Redesigning a minibinder for an EndA/NucM nuclease

The target is an EndA/NucM family nuclease from Bdellovibrionota.

Target sequence: MNVEHTWPQSKGAVGDAKSDLHHLYPADSKVNSTRSNFPFCEVSSLKWQNKVSKQGKNKWGENCFEPPAGHKGNVARASFYFAIKYGKQIDEHEEKILREWNKEDPVDQDEVDRNRVIYNYQGNSNVFVEHPEFVDQIKNF

Starting binder: MIDDNKLYVERTPDKVTLYFGGFSITLDAKSKEGKNAYKIIKELLKNMSPEDALLRFLIFLKQ

Backbone model:
């Protein structure tokens, strides 16, 4: 078991951002290695999969990673949080799919509970777990 | 608590920190965003709810 950085360290998750619990998830070591630093997507041309995740190319021919269906909303809201809090930008194709995932995989009780636990540890919550509807109103991430 | 929807800004010579419920963001006081944050939030709160003011400010940050 390993720690997945929803926002890759190689793409700017450094300093305080590196350890922000809101974008860190436990992950299987093989899955974490396979994701690498690829952007998130829905895979059109499959290269690798397990029972719940895929790696391959999206419809634009770009290498990317598709997380489990029940994790897609988590990834979306963590990514939007990270972009806002740390002044980062999300690539256009990735942003498009993350917006879809925010709608398709809405906040559930596990995500609410996790947000509260993290707030208790580090003193900061993920605003997009509390207000997922803000995503539609913010034109660029 | 997380359910507290109050929006406010604290500033020091180095940092401007915006708070909304359990969420916070810290800006460099010398950055474009940090220099304007206090005035923008104060003006927004005259005319709208804390939730709407936060949203408008986040839109400003992502311009």
């Amino acid at each position: 078991m390993n720690v997945e950085h929803t926002w890759p360290q190689s793409k700017g998750a450094v300093g305080d951002a590196k350890s922000d619990l809101h974008h860190l998830y436990p992950a299987d070591s093989k899955v974490n290695s396979t994701r690498s630093n690829f952007p998130f997507c829905e895979v059109s041309s499959l290269k690798w999969q397990n029972k719940v995740s895929k790696q391959g190319k999206n419809k634009w021919g770009e290498n990317c990673f598709e997380p489990p269906a029940g994790h897609k909303g988590n990834v979306a809201r963590a990514s939007f949080y990270f972009a806002i809090k740390y002044g980062k930008q999300i690539d256009e194709h990735e942003e498009k799919i993350l917006r879809e995932w925010n709608k398709e995989d809405p906040v559930d009780q596990d995500e609410v509970d996790r947000n509260r636990v993290i707030y208790n540890y580090q003193g900061n919550s993920n605003v997009f777990v509390e207000h997922p509807e803000f995503v539609d109103q913010i034109k660029n991430f | 608590m997380i359910d507290d929807n109050k929006l406010y800004v604290e500033r020091t010579p180095d940092k401007v920190t915006l708070y909304f419920g359990g969420f916070s963001i810290t800006l460099d006081a010398k950055s474009k965003e940090g220099k304007n944050a206090y005035k923008i939030i104060k003006e927004l709160l005259k005319n709208m709810s804390p939730e709407d003011a936060l949203l408008r400010f986040l839109i400003f940050l992502k311009q």

Every structure and binding outcome here is computed rather than measured.

Does Ile2Leu + Phe23Arg + Leu55Glu favour or disfavour binding? In the starting binder, our first baseline, loop residue Ile2 rests against the target's Tyr119 and Glu130. Phe23, on the third strand, touches target Tyr81 and Val127 and hydrogen bonds to the backbone level of the interface at Ser125. Leu55, on the second helix, meets target Phe134, Gln137 and Ile138.

Prediction: It disfavours binding, and the mutant has no reliable pose. Putting charges on two largely hydrophobic patches is a plausible cause, though the three substitutions cannot be judged separately.

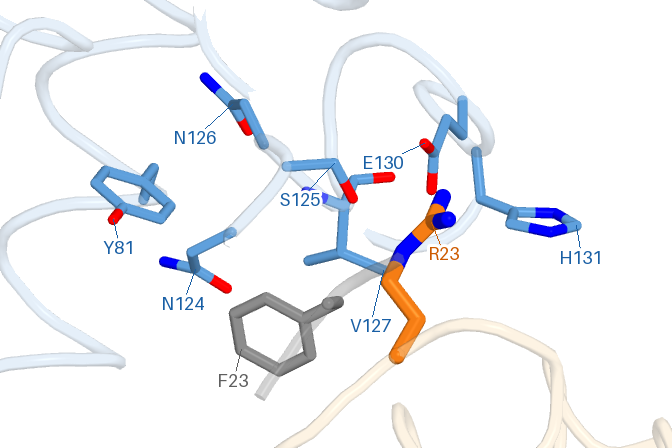
Phe23Arg overlaid on the earlier pose, with the old side chain gray, the new one orange and target residues, including Tyr81, Ser125 and Val127, blue. Throughout, dashed lines are the polar contacts of just the one model drawn; the discussion ignores those that don't recur across predictions.

True or false: with Asn36Phe, the binder holds the target less well than the baseline? Asn36 lies on the binder's first helix and has no lasting contact with the target.

Prediction: True, it binds less well, and its placement becomes uncertain. With no direct contact to lose, the interface offers no explanation.

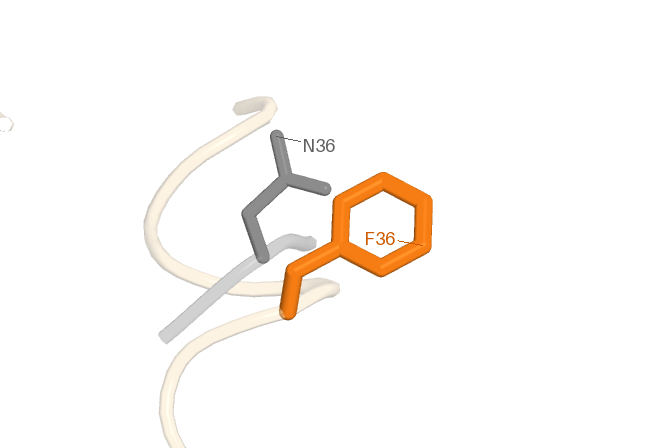
Asn36Phe overlaid on the earlier pose, with no target residue near enough to draw.

Where does the Leu54Ile mutant stand relative to the baseline? Leu54, on the binder's second helix, leans on the target's Phe134.

Prediction: Behind it, with no dependable binding mode. Isoleucine is as large as leucine but branches nearer the backbone, which may suit both the helix and the Phe134 contact less well.

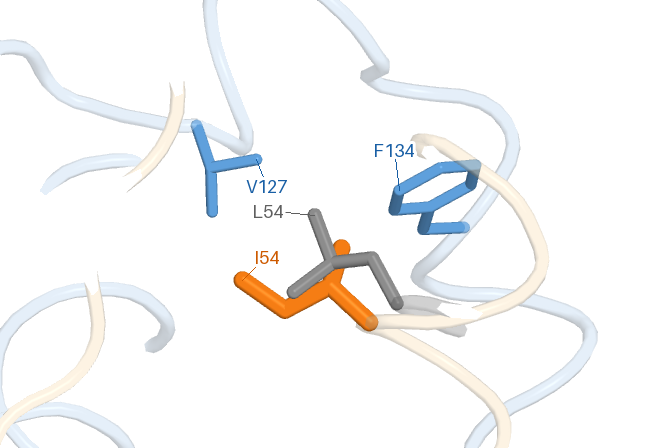
Leu54Ile overlaid on the earlier pose beside target Val127 and Phe134.

How does Gly22Ser affect recognition of the target? Gly22 sits in the loop before the binder's third strand, where its backbone hydrogen bonds with the target's Ser125.

Prediction: Recognition looks essentially the same. Ser22 preserves those bonds and also touches target Tyr119. A small side chain seems to fit without adding much, and the baseline keeps glycine.

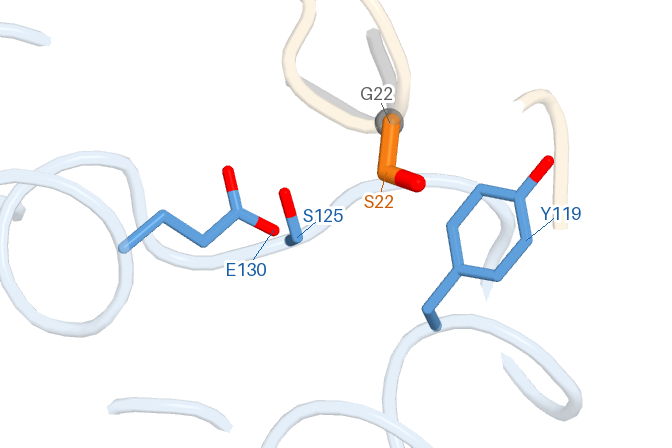
Gly22Ser with target Tyr119, Ser125 and Glu130.

Would Leu54Gln tighten or loosen the grip? This again replaces the binder leucine that meets target Phe134.

Prediction: Loosen it, and no convincing complex emerges. A polar amide is probably a poor partner for the aromatic ring, particularly if it is shielded from water.

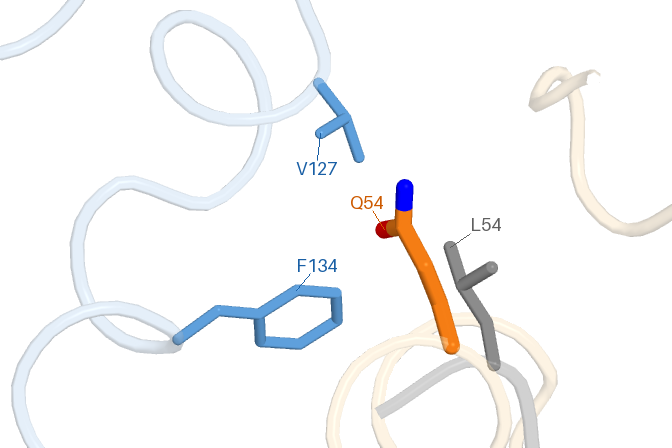
Leu54Gln overlaid on the earlier pose near target Val127 and Phe134.

Does Leu58Phe enhance affinity over the baseline? Leu58, one turn further along the binder's second helix, sits against target Ile138.

Prediction: No, affinity is diminished and the pose is unresolved. Both side chains are hydrophobic, so the likely difficulty is fitting a larger, rigid ring into the space leucine fills.

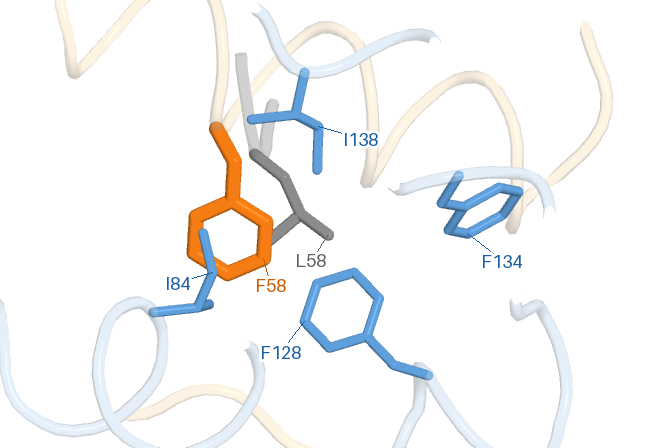
Leu58Phe overlaid on the earlier pose among target Ile84, Phe128, Phe134 and Ile138.

Does Leu54Phe favour or disfavour binding? The binder's original leucine is still in place, with target Phe134 as its one partner.

Prediction: It favours binding, and this mutant becomes the baseline. Phe54 retains the Phe134 contact. Elsewhere, binder Phe20 now meets target Val127 and Phe134, and binder Asn5 hydrogen bonds to target His131, while binder Glu51 loses its contact with that histidine. The ring may help organize an aromatic cluster around Phe134, which neither isoleucine nor glutamine could supply.

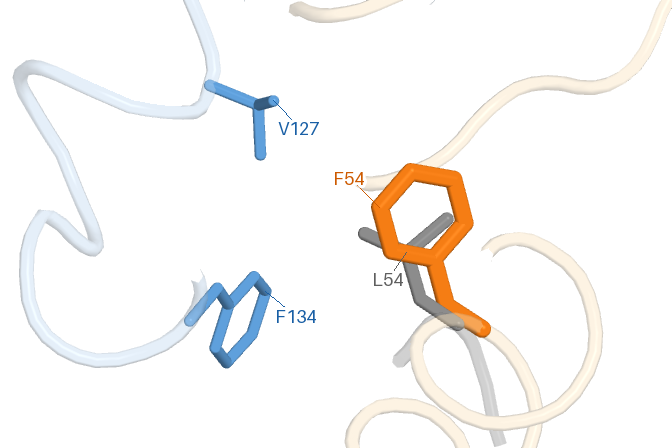
Leu54Phe with target Val127 and Phe134.

True or false: Gly22Ala + Ile59Thr + Lys62Leu weakens binding? The binder's Gly22 bonds with target Ser125, and its Ile59 touches target Ile138. Lys62, near the end of the second helix, lies against target Ile84, Ile138, Asn140 and Phe141 and hydrogen bonds to the backbone of Lys88.

Prediction: True, it binds far less well, with no trustworthy pose. Leucine cannot reproduce lysine's side-chain hydrogen bond, and threonine offers less hydrophobic surface than isoleucine. Either could matter, as could the alanine.

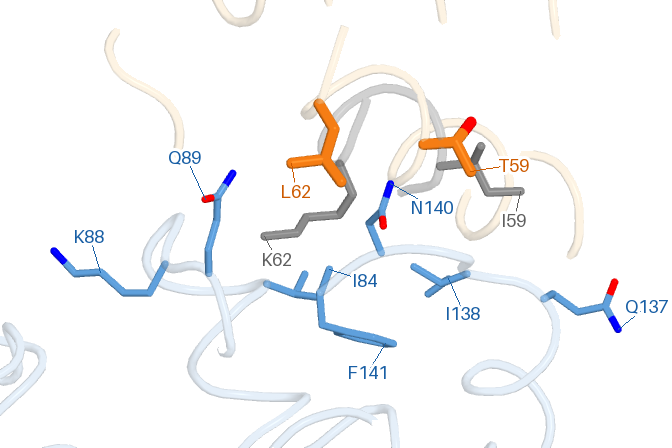
Lys62Leu and Ile59Thr overlaid on the earlier pose near target Ile84, Lys88, Ile138 and Phe141.

Where does Phe60Lys leave the binder relative to the baseline? Phe60 belongs to the binder's second helix but does not consistently touch the target.

Prediction: Far behind, and the binder cannot be placed with confidence. The contacts do not account for this. Any effect is presumably indirect and may depend on the rest of the sequence.

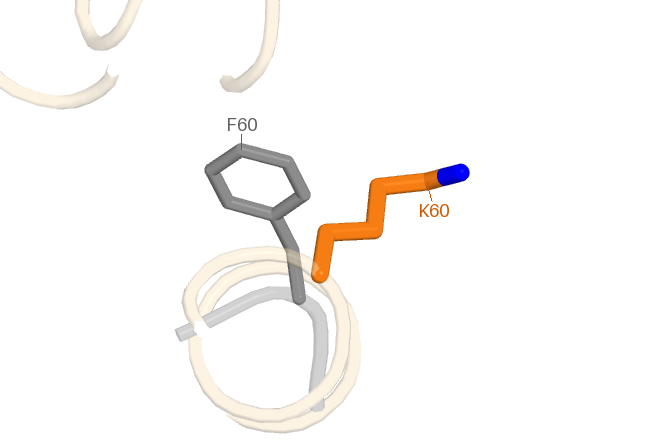
Phe60Lys overlaid on the earlier pose, with no target residue within drawing range.

What does Gly22Lys do to recognition? The binder's loop glycine contributes only its backbone, bonded to target Ser125.

Prediction: Recognition suffers badly, and no clear pose remains. Since serine is tolerated, glycine itself seems dispensable. More likely, a long, charged side chain is hard to accommodate where the two backbones come so close.

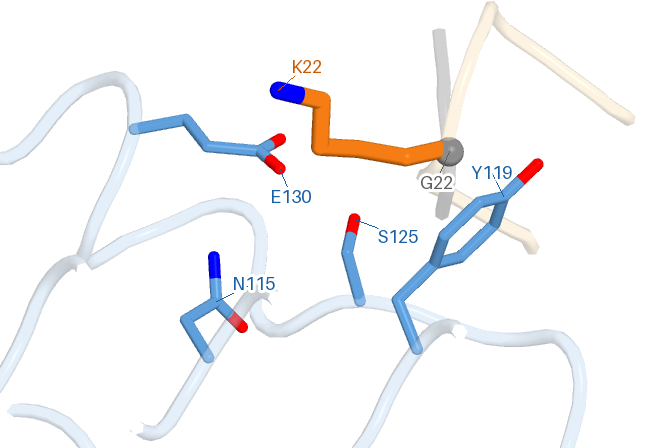
Gly22Lys overlaid on the earlier pose near target Asn115, Tyr119, Ser125 and Glu130.

Would Glu51Gln tighten or loosen the grip? In the current baseline, Glu51 on the binder's second helix touches target Phe134 and lies near the like charge of target Glu133.

Prediction: Loosen it greatly, leaving the docking uncertain. Removing a repulsive charge while keeping the shape would ordinarily seem helpful, so the contacts leave this result unexplained.

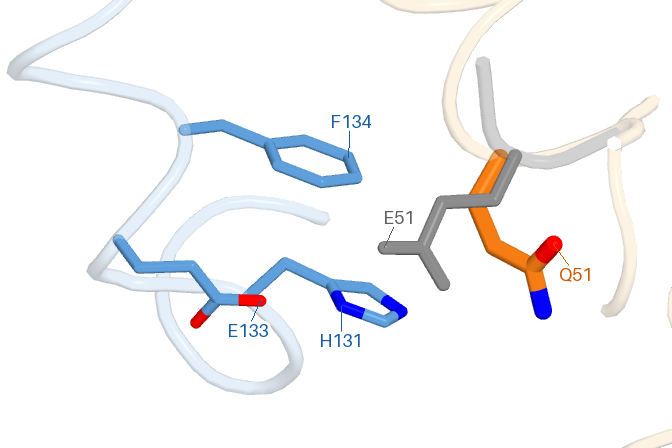
Glu51Gln overlaid on the earlier pose beside target His131, Glu133 and Phe134.

Does the Met1Ile mutant show enhanced affinity? Met1, at the binder's N-terminus, rests on target Tyr119.

Prediction: Yes, enhanced, and Ile1 is carried forward. The isoleucine makes no steady target contact in this mutant, but binder Phe20 gains one with target His131. The benefit may come from a small shift in how the binder sits.

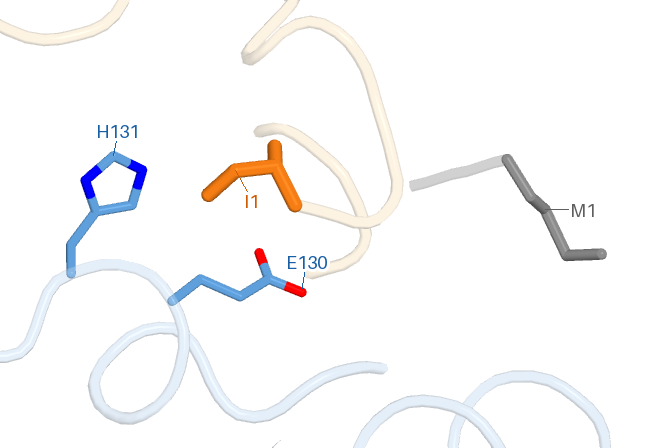
Met1Ile near target Glu130 and His131, with the old binder overlaid on the new pose.

Does Leu55Tyr favour or disfavour binding? Binder Leu55 reaches from the second helix to target Phe134, Gln137 and Ile138.

Prediction: It strongly disfavours binding, and no credible pose is found. Although a ring suits neighbouring position 54, tyrosine's bulk and hydroxyl probably fit poorly among these three target residues.

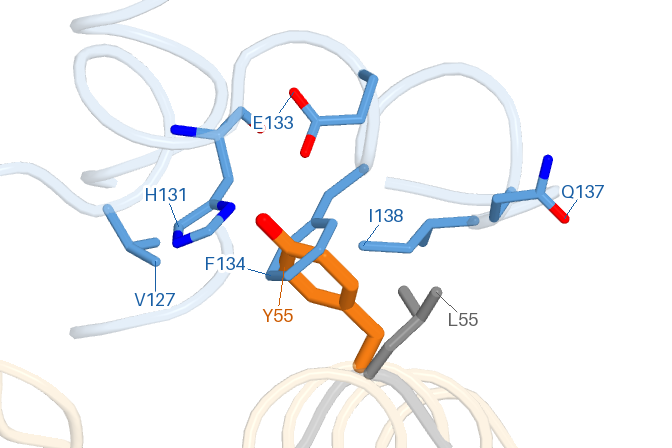
Leu55Tyr overlaid on the earlier pose near target Phe134, Gln137 and Ile138.

True or false: with Lys62Arg, the binder holds the target less well? Binder Lys62 lies along target Ile84, Ile138, Asn140 and Phe141, with a hydrogen bond to the Lys88 backbone.

Prediction: False, it binds better and becomes the baseline. Arg62 hydrogen bonds to the backbones of target Ala83, Lys88 and Asn140, and its own backbone also bonds to Asn140. It still touches Ile84, Ile138 and Phe141, although binder Ile59 loses contact with Ile138. Arginine's guanidinium group can donate hydrogen bonds in several directions, which likely suits this cluster of backbone carbonyls.

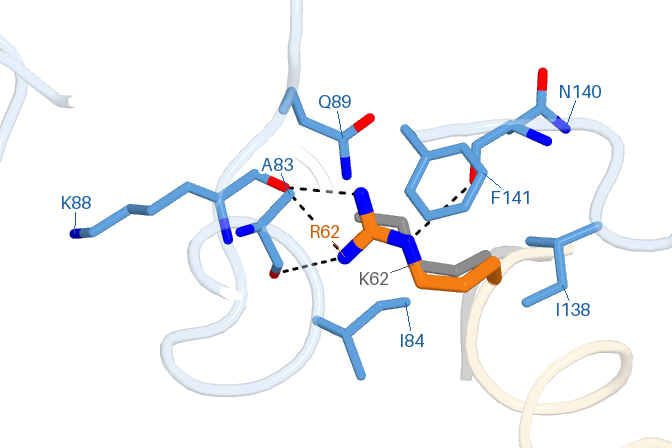
Lys62Arg with target Ala83, Ile84, Lys88, Ile138, Asn140 and Phe141.

Where does Leu55Asn stand against the baseline? The binder leucine being replaced again contacts target Phe134, Gln137 and Ile138.

Prediction: Far behind, without a settled pose. Asparagine is polar and less comfortable in a helix. Together with the tyrosine and the earlier glutamate-containing mutant, this suggests a need for a medium-sized, nonpolar side chain.

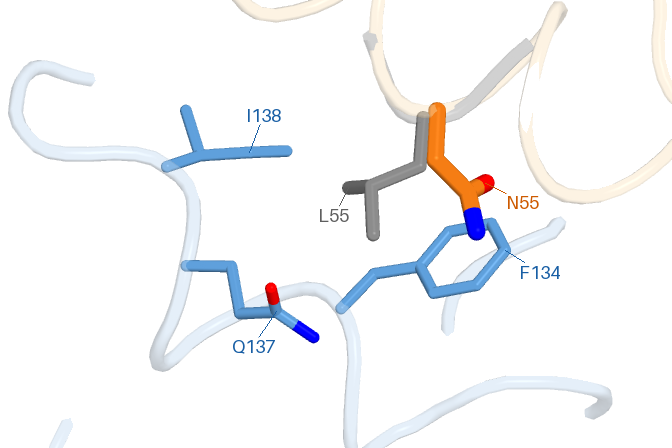
Leu55Asn overlaid on the earlier pose beside target Phe134, Gln137 and Ile138.

How does Arg62Met affect recognition? Binder Arg62 bonds to the backbones of target Ala83, Lys88 and Asn140 while lying against Ile84, Ile138 and Phe141.

Prediction: Recognition suffers severely, and the pose becomes unreliable. Methionine is long and flexible but has neither the charge nor the hydrogen bond donors of lysine and arginine. Hydrophobic contact alone appears insufficient here.

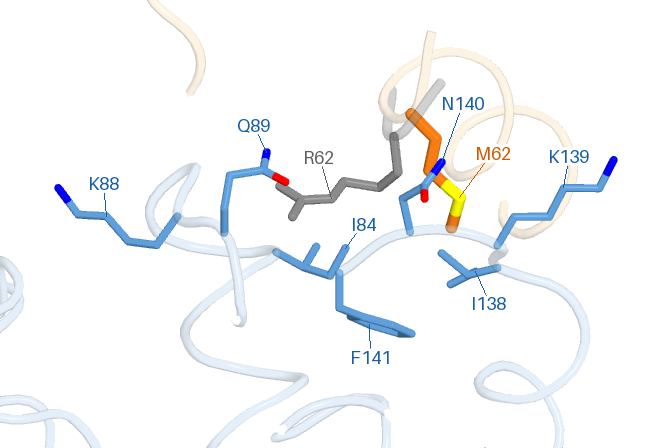
Arg62Met overlaid on the earlier pose near target Ile84, Lys88, Ile138, Asn140 and Phe141.

Would Asp14Lys + Glu51Pro + Phe60Lys tighten or loosen the grip? Neither the binder's loop residue Asp14 nor its helical Phe60 has a lasting target contact. Glu51 now touches target His131 and Phe134 and remains close to Glu133.

Prediction: Tighten it, and all three substitutions are kept. Neither lysine engages the target, Pro51 only grazes Phe134, and binder Asp4 gains a hydrogen bond to target His131. Proline removes a repulsive charge and can suit the start of a helix, but the glutamine result argues against charge removal as the whole explanation. No single substitution can take the credit, and Phe60Lys, costly alone in an earlier baseline, shows how much context can matter.

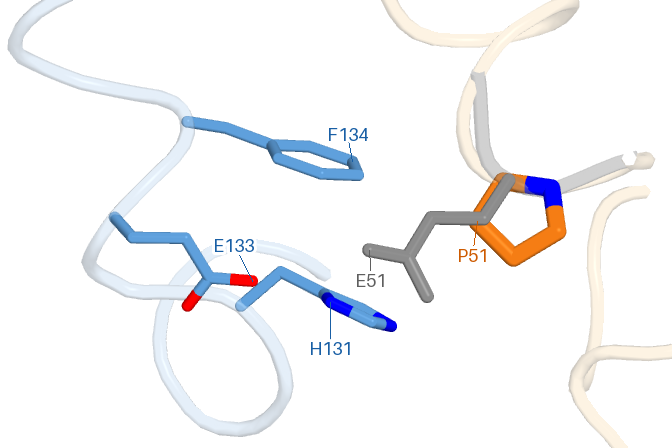
Glu51Pro with target His131, Glu133 and Phe134.

This last mutant is the best design overall, carrying Met1Ile + Asp14Lys + Glu51Pro + Leu54Phe + Phe60Lys + Lys62Arg. It is predicted to bind far better than the starting binder, with a confidently modelled interface.

Final binder: IIDDNKLYVERTPKKVTLYFGGFSITLDAKSKEGKNAYKIIKELLKNMSPPDAFLRFLIKLRQ

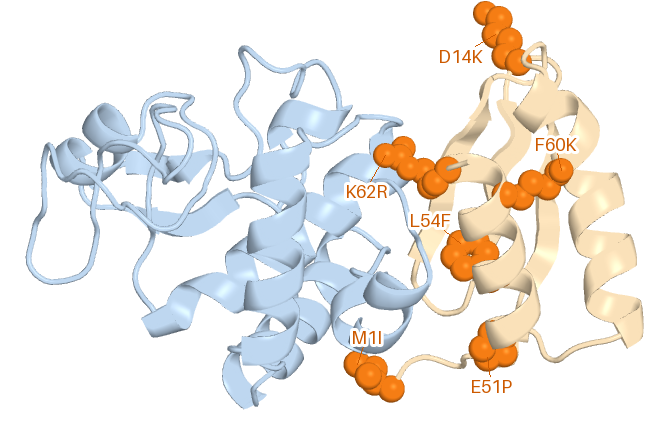
The whole final complex, with the target pale blue, the binder pale orange and side chains that differ from the start as orange spheres.

What does this target want? The predictions favor hydrophobic cover for its Val127, Phe134 and Ile138. Binder Phe20 meets Val127, His131 and Phe134, while Leu55, Leu58 and Ile59 gather around Ile138. Leucine fares best among the residues tried at 55 and 58. Phenylalanine is preferred at 54, although it is not among the final model's direct contacts.

Alongside that patch, the favored design bonds binder Gly22 and Phe23 to target Ser125, and Ser24 to target Lys85. Phe23 also covers target Tyr81, Ile84, Lys85 and Val127, with Ile25 joining it on Ile84. At the edge, binder Ile1, Ile2 and Asp4 meet target Arg116, Tyr119 and His131, respectively. Position 62 favors a long, positively charged hydrogen bond donor, with arginine reaching the backbones of target Ala83, Lys88 and Asn140.

The predictions argue against a long side chain at binder position 22, isoleucine or glutamine at 54, polar residues at 55, the rings tried at 55 and 58, and a purely hydrophobic residue at 62. They also discourage treating positions away from the interface as free to change, since single substitutions at 36 and 60 both weaken modelled binding.